# Side-chain replacements in a nanobody designed against a Sphingomonas DUF6894 protein

Target, a DUF6894 domain-containing protein from Sphingomonas: MPRFYLHVFNDASVLDTEGSELPDLEAAARDAVQGIRELIAEEVVAGRPISRQHRIEIQDEDGAHLRTVFFGDVLRLRD

Starting binder, a nanobody (VHH): QVQLQESGGGLVQAGGSLRLSCAASGRTDSIGGMAWFRQTPGKEREFVAAINWKGGNTLYADSVKGRLTISRGNAKNTVSLQMNVLKPDDTAVYYCAADDKRERFRYAYWGQGTQVTVSS

The predicted pose of the binder on its target:
Amino acid sequence: MPRFYLHVFNDASVLDTEGSELPDLEAAARDAVQGIRELIAEEVVAGRPISRQHRIEIQDEDGAHLRTVFFGDVLRLRD
Amino acid sequence: QVQLQESGGGLVQAGGSLRLSCAASGRTDSIGGMAWFRQTPGKEREFVAAINWKGGNTLYADSVKGRLTISRGNAKNTVSLQMNVLKPDDTAVYYCAADDKRERFRYAYWGQGTQVTVSS
């Protein structure tokens, strides 16, 4: 099973050092969406602002960029 | 627990060089990688560079590419930040950070910081 690395680019900019074995890129993207939901929840609880431009970047074992998932695309707001 | 101690800060003239070091002690087997951040008064803390222990993969902020280099230090559980062609804009307190393998998406440990001042 391929290994994907989900790096967080927020104010902390965190490298994923362990990676995750996942069946494909779509599974990695779903994992990234869930991670972003958790990170957004933490910011909301702390009373901190959410940036639409913060993101997770998904890489393969060779460091090649595969996909970017933005916080702004995961966050859902209603009027 | 993990303790991080930065060293190597100081005053340097523009165009000069400086090498920062960060030593990790305590339960260091839980660390997967380390990073450098910097902060100027009145501004948000800014990512500078990160390195994985496994494989030595690195990441740099766009503002420092080509001038600053993160590497594993000569001593065990140490990282270095080589800073070349320094500019006044590089003046900041530099912080070392480390992750914990048991947590995703955050740095668990932070040093107290070392001041770097670049005079024009």

The site comprised a target strand and loop running from Tyr5 to Ser20, together with a helical face bearing Asp31, Gly35, Leu39 and Glu42. The binder's framework and CDR2 lay along the strand and loop, while CDR3 reached both loop and helix. Residues are numbered sequentially along each chain, without an antibody numbering scheme. All structures and binding outcomes were predicted, and none was tested experimentally. Each mutant was built on, and compared with, the best design so far, termed the incumbent.

## CDR3 and CDR2 at the helix and loop

R104Y replaced binder Arg104, a CDR3 residue that formed a salt bridge with target Asp31. When it was introduced, the predicted complex was far weaker. The mutant could not be placed on the target with confidence, probably because a neutral aromatic ring cannot reproduce the pairing of arginine with a carboxylate.

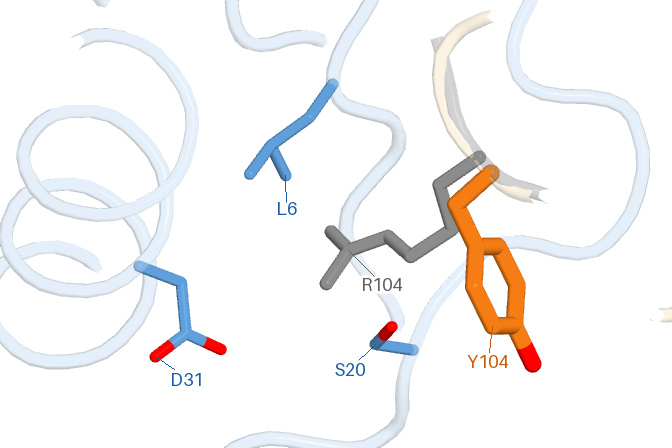
R104Y near target Leu6, Ser20 and Asp31, with the old side chain in gray, the new one in orange and target residues in blue. Here and below, any dashes link polar atoms that lie close in one sampled model; only those that persist from model to model count as bonds in the text.

L59V shortened a CDR2 side chain that lay against target Phe9 and Leu15. On this prediction, binding was about the same, and the starting design was kept. Val59 touched target Ser13 and Leu15, while target Ala12 gained contact with binder Phe47 and lost it with Tyr107. These small exchanges apparently balanced.

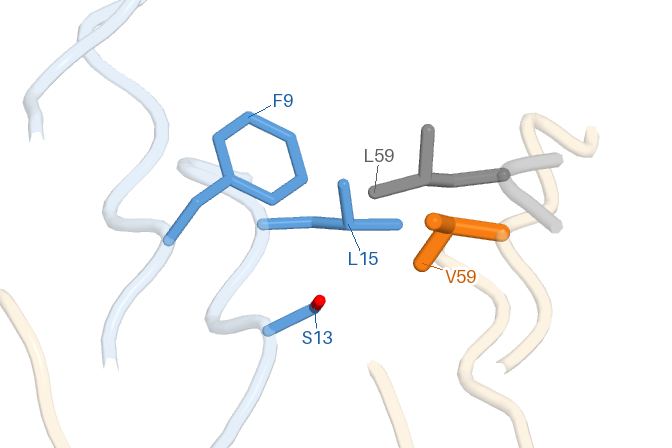
L59V beside target Phe9, Ser13 and Leu15.

D99I replaced a CDR3 aspartate that was hydrogen-bonded to target Thr17. For this mutant, predicted affinity rose, and it became the incumbent. Ile99 rested against target Val14 and Thr17; in addition, binder Phe47 reached target Ala12 and binder Phe105 reached target Leu6. A branched hydrocarbon probably suited this partly nonpolar patch better than a carboxylate, which is costly to remove from water.

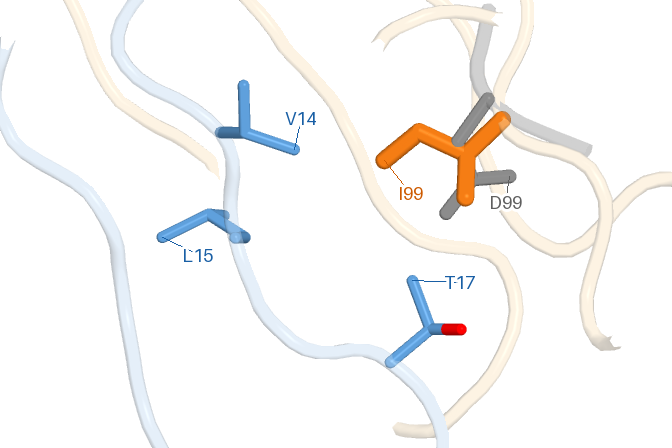
D99I beside target Val14, Leu15 and Thr17.

R104G removed the CDR3 side chain that paired with target Asp31. The computed result was much weaker binding than the incumbent's. As with tyrosine, no reliable binding geometry emerged. That a large and a minimal residue fared alike pointed to the missing salt bridge as the common cause.

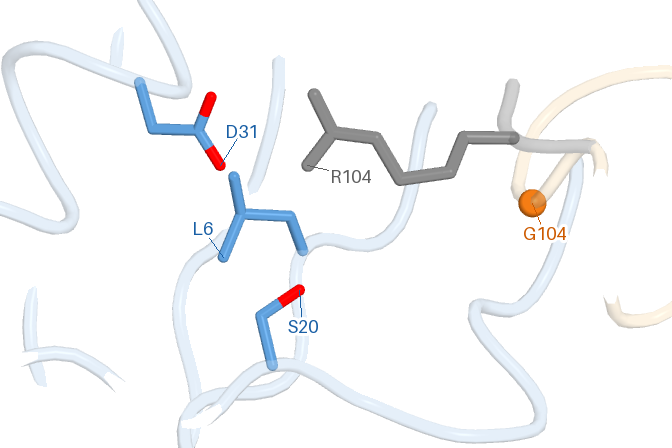
R104G, laid onto the earlier design's pose, with target Leu6, Ser20 and Asp31.

## The target loop from Ala12 to Glu18

G32F+L59I changed CDR1 Gly32, which grazed target Thr17, and CDR2 Leu59, which contacted target Phe9 and Leu15. Predicted affinity worsened greatly. Phe32 met target Thr17 and Glu18, and Ile59 kept the partners of leucine, but binder Phe47, Lys101 and Phe105 lost their respective contacts with target Ala12, Glu18 and Leu6. The added ring may have shifted the binder, although its effect could not be separated from that of Ile59.

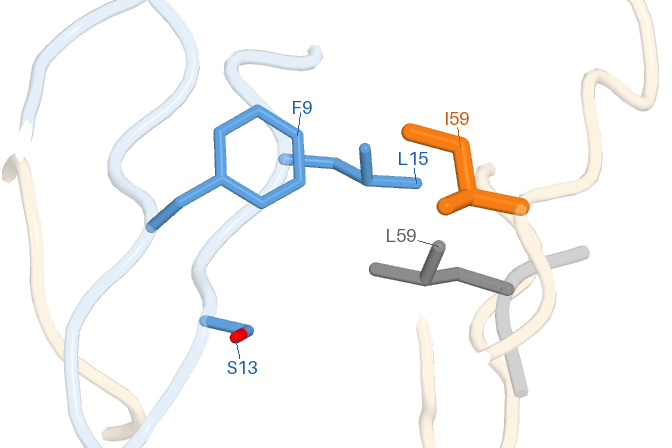
The L59I replacement with target Phe9, Ser13 and Leu15.

K101N replaced a CDR3 lysine that lay against target Glu18. With this replacement, the modelled complex was weaker. Asn101 still touched target Glu18 and formed hydrogen bonds to it and to Thr17, and binder Asn52 bonded to the backbone of target Asp16. These gains may not have offset the loss of a positive charge beside the glutamate, or a new approach of binder Lys54 to the like-charged target Arg3.

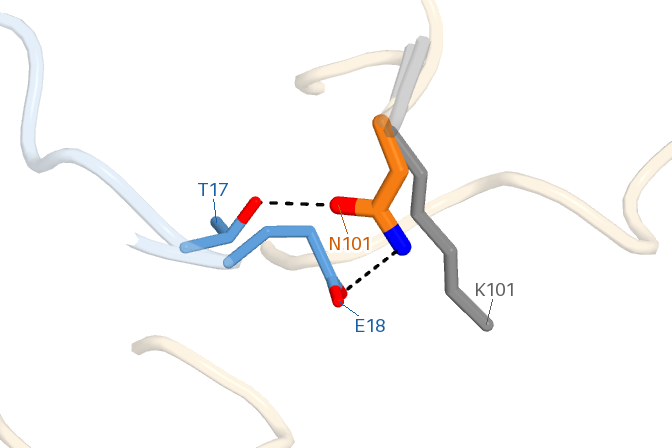
K101N beside target Thr17 and Glu18.

G56D+Y107D altered CDR2 Gly56, which had no stable target contact, and CDR3 Tyr107, which covered target Ala12 and Val14 and hydrogen-bonded to the Ser13 backbone. The pair was predicted to make binding far weaker. No dependable pose was obtained. Placing a short, charged residue on the tyrosine's nonpolar patch was a plausible cause, but Asp56 may also have contributed.

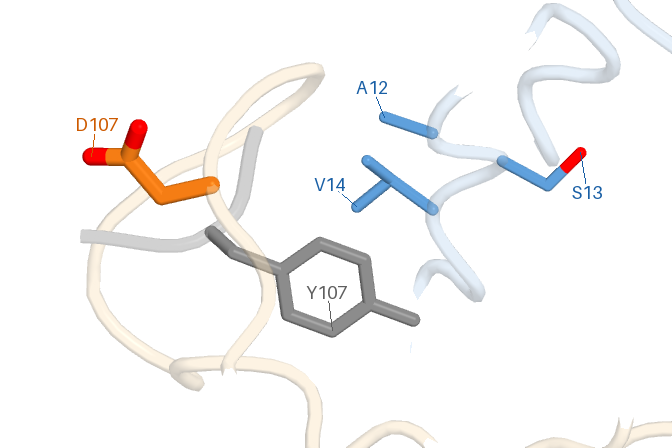
The Y107D replacement with target Ala12, Ser13 and Val14.

Y107F removed only the hydroxyl from the same binder tyrosine, which lay along target Ala12, Ser13 and Val14. For this mutant, expected affinity fell sharply relative to the incumbent. Its position on the target was again uncertain. Because the ring was retained, the result implicated the hydroxyl and its likely bond to the target Ser13 backbone.

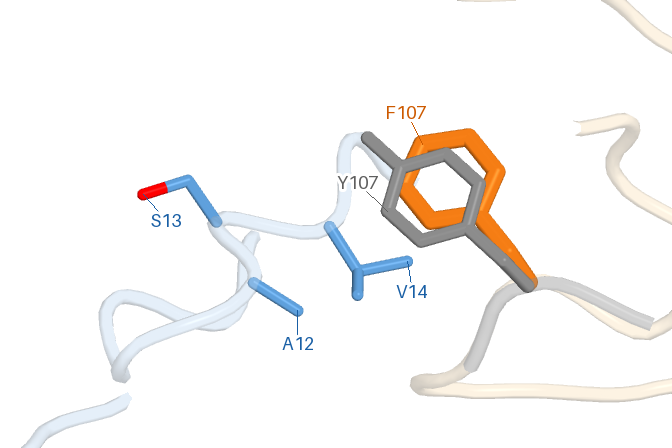
Y107F beside target Ala12, Ser13 and Val14.

N57I+E103I placed isoleucines at a CDR2 and a CDR3 position, neither of which had a persistent target contact. Binding was computed to improve, and the double mutant became the incumbent, retaining D99I. Ile57 only brushed target Leu15, and Ile103 found no steady partner. The contacts did not explain the gain, and neither replacement could be credited alone.

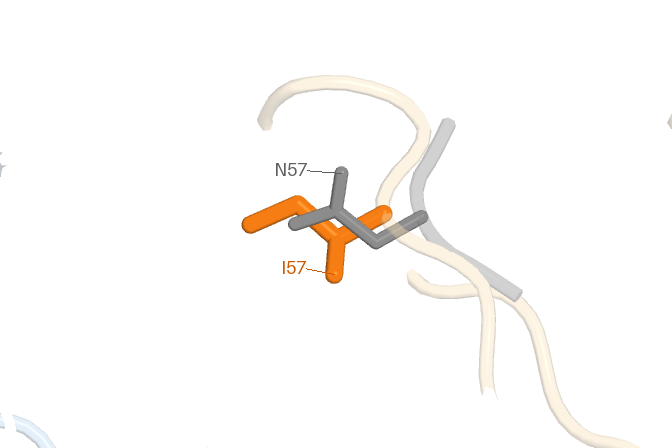
The N57I replacement, with no target residue close enough to be drawn.

Y107L put an aliphatic side chain in place of the binder tyrosine that touched target Ala12 and Val14 and bonded to the Ser13 backbone. Modelled affinity worsened markedly. Leu107 kept both packing partners but made no hydrogen bond, and binder Ile99 lost contact with target Val14. Nonpolar packing alone thus appeared insufficient at position 107.

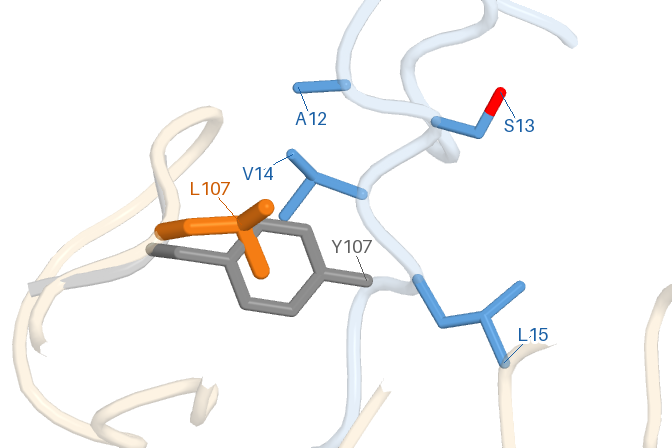
Y107L beside target Ala12, Ser13, Val14 and Leu15.

## The three CDRs across strand, loop and helix

G32R+L59F enlarged binder Gly32, then in marginal contact with target Thr17 and Glu18, and binder Leu59, which rested on target Phe9 and Leu15. When both were introduced, the predicted complex was weaker. Arg32 touched target Thr17 and formed a salt bridge with Glu18, and Phe59 added target Ser13 to the leucine's contacts. However, binder Asn52 and Ile99 both lost target Thr17, and binder Phe47 traded target Ser13 for Asp11. Either larger residue may have disturbed the existing fit.

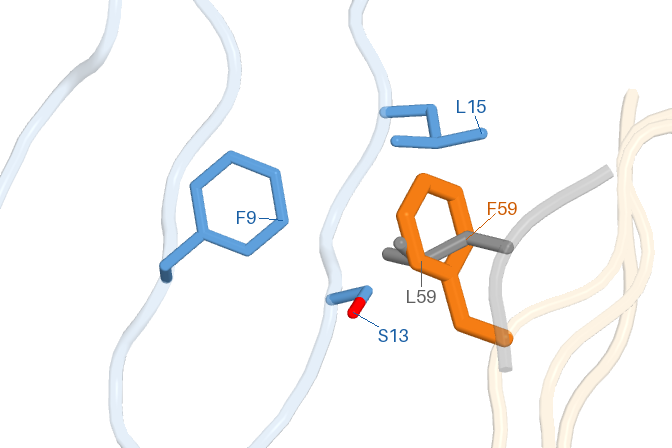
The L59F replacement with target Phe9, Ser13 and Leu15.

R104Y was next made in the current incumbent, where binder Arg104 still paired with target Asp31. On this prediction, binding was far weaker. Tyr104 made no lasting target contact. Binder Ile57 reached target Tyr5, binder Ile99 exchanged target Val14 for Leu15, and binder Phe105 lost target Leu6. The isoleucines acquired earlier apparently did not make the salt bridge dispensable.

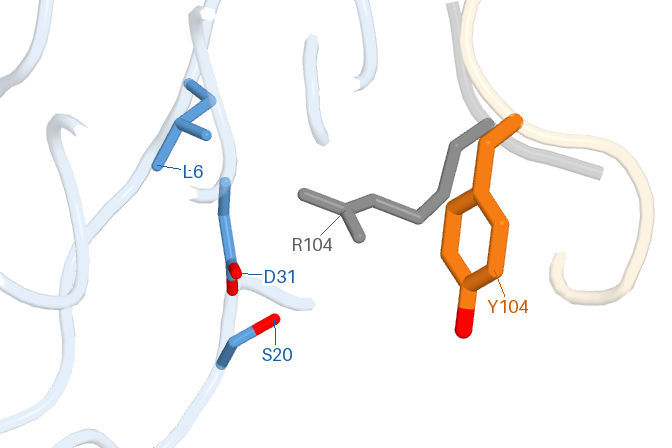
R104Y near target Leu6, Ser20 and Asp31.

G32N+A50I changed two lightly engaged binder residues, Gly32 near target Thr17 and Glu18 and CDR2 Ala50 near target Leu15. For this mutant, computed affinity fell steeply. Asn32 hydrogen-bonded to target Thr17 and Ile50 packed against target Leu15, with no losses elsewhere, so the contacts did not account for the result. Crowding at either formerly small residue was a possibility.

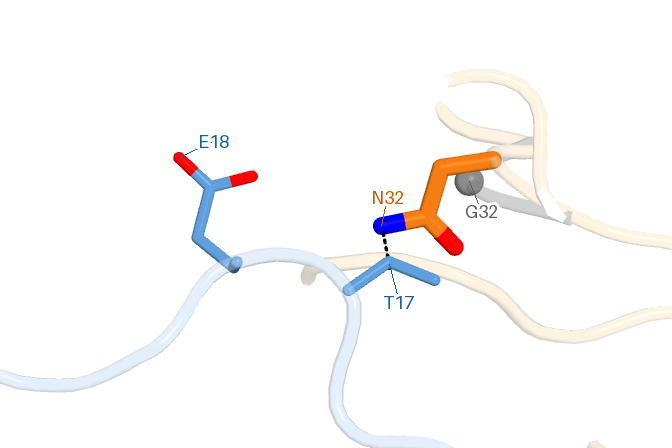
The G32N replacement with target Thr17 and Glu18.

Y107H substituted a smaller polar ring for the binder tyrosine spanning target Ala12, Ser13 and Val14. The prediction was for greatly weakened binding. His107 preserved the packing on target Ala12 and Val14 but lacked the bond to the Ser13 backbone. Although histidine can donate a hydrogen bond, it probably could not reach as far as the tyrosine hydroxyl.

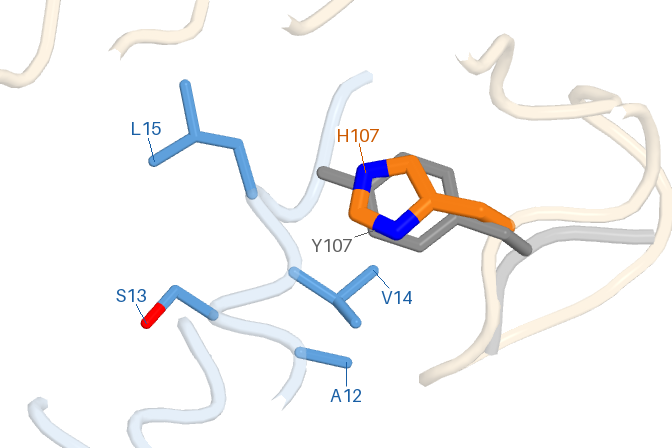
Y107H beside target Ala12, Ser13, Val14 and Leu15.

## CDR1 and CDR2 around target Thr17 and Glu18

G32H+K54G replaced binder Gly32, which skimmed target Thr17 and Glu18, and CDR2 Lys54, which hydrogen-bonded to target Tyr5 and the Glu18 backbone. Predicted affinity worsened substantially. His32 lay against target Thr17 and bonded to Glu18, whereas Gly54 had no stable partner. Every mutant that enlarged position 32 had lost ground, suggesting a need for glycine's small size or backbone freedom, but each also carried a second replacement.

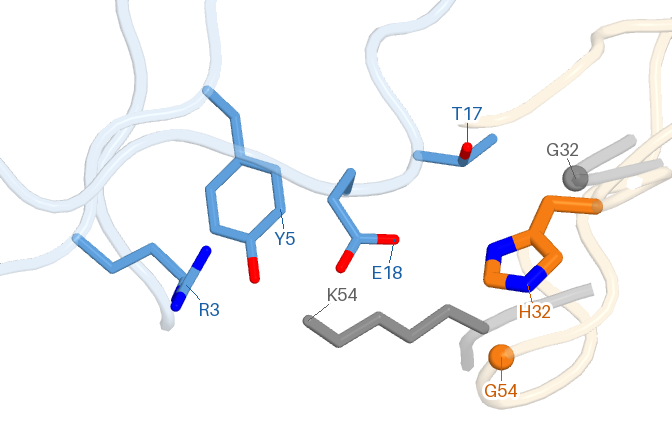
G32H+K54G with target Arg3, Tyr5, Thr17 and Glu18.

K54L changed only the binder lysine that bonded to target Tyr5 and the Glu18 backbone. With leucine in place, the modelled complex was about as tight as before, and the incumbent was retained. Leu54 did not steadily engage the target, while binder Ile99 gained target Leu15. The lysine's hydrogen bonds seemed to contribute little net benefit, so their loss alone was unlikely to explain the preceding result.

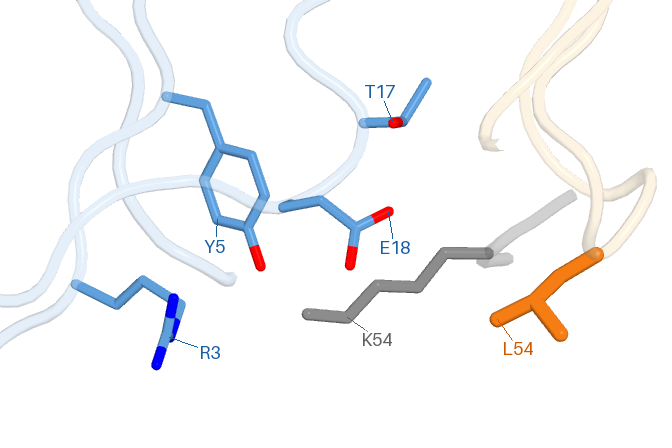
K54L with target Arg3, Tyr5, Thr17 and Glu18.

N52S+G55S introduced serines in CDR2 at Asn52, which touched target Thr17, and Gly55, which had no consistent contact. The pair was predicted to make binding stronger, and this mutant became the incumbent. Ser52 stayed against target Thr17, Ser55 remained unengaged, and binder Ala50 and Ile99 both gained packing on target Leu15. A smaller residue at position 52 may have let the target loop settle closer, although an effect of Ser55 on CDR2 shape was also possible.

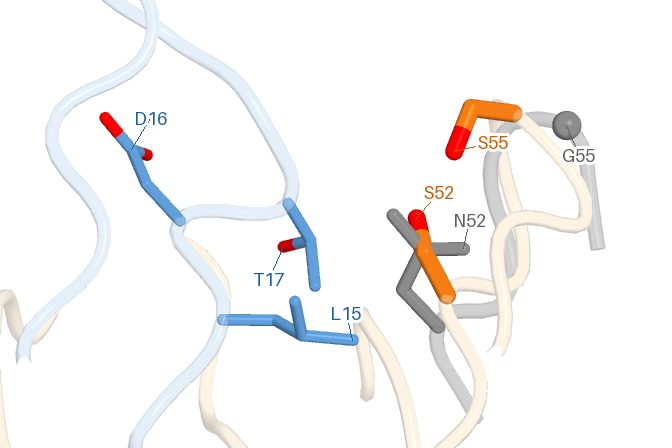
N52S+G55S with target Leu15, Asp16 and Thr17.

## The complete interface

The best design overall carried D99I+N57I+E103I+N52S+G55S. Its interface was modelled with confidence, and its predicted binding was far better than that of the starting nanobody.

Final sequence: QVQLQESGGGLVQAGGSLRLSCAASGRTDSIGGMAWFRQTPGKEREFVAAISWKSGITLYADSVKGRLTISRGNAKNTVSLQMNVLKPDDTAVYYCAAIDKRIRFRYAYWGQGTQVTVSS

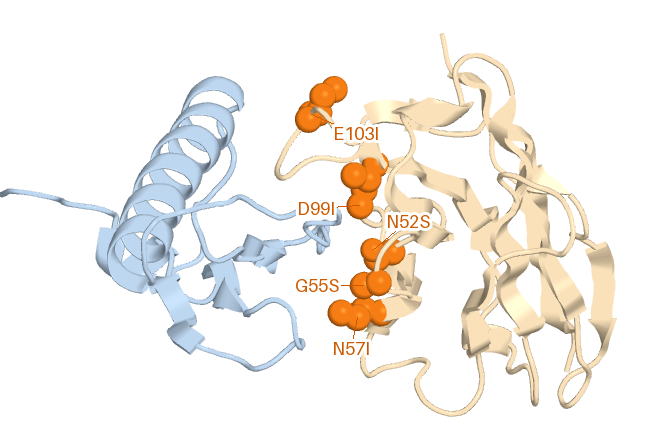
The final complex, with the target in pale blue, the binder in pale orange and side chains that differ from the start as orange spheres.

The predictions favored a binder anchored through CDR3, with arginine at 104 to pair with target Asp31 and tyrosine at 107 to cover target Ala12 and Val14 while bonding to the Ser13 backbone. They preferred nonpolar isoleucine to aspartate at 99, against target Val14, Leu15 and Thr17, and lysine to asparagine at 101, beside target Glu18. Binder Phe105 lay among target Leu6, Val8, Gly35, Leu39 and Ile56, binder Arg106 paired with target Glu42, and framework Phe37 and Phe47 met target Ala12, but none of these was varied.

Elsewhere in the binder, position 59 accepted leucine or valine and position 54 lysine or leucine. Serines at 52 and 55 and isoleucines at 57 and 103 were favored as pairs. The predictions argued against replacing Arg104 or Tyr107, even conservatively in the tyrosine's case, and less certainly against enlarging Gly32 or Ala50. They did not reward mutants that added hydrogen bonds or a salt bridge to target Thr17 and Glu18, and instead favored close nonpolar packing along the target loop with the existing polar anchors left intact.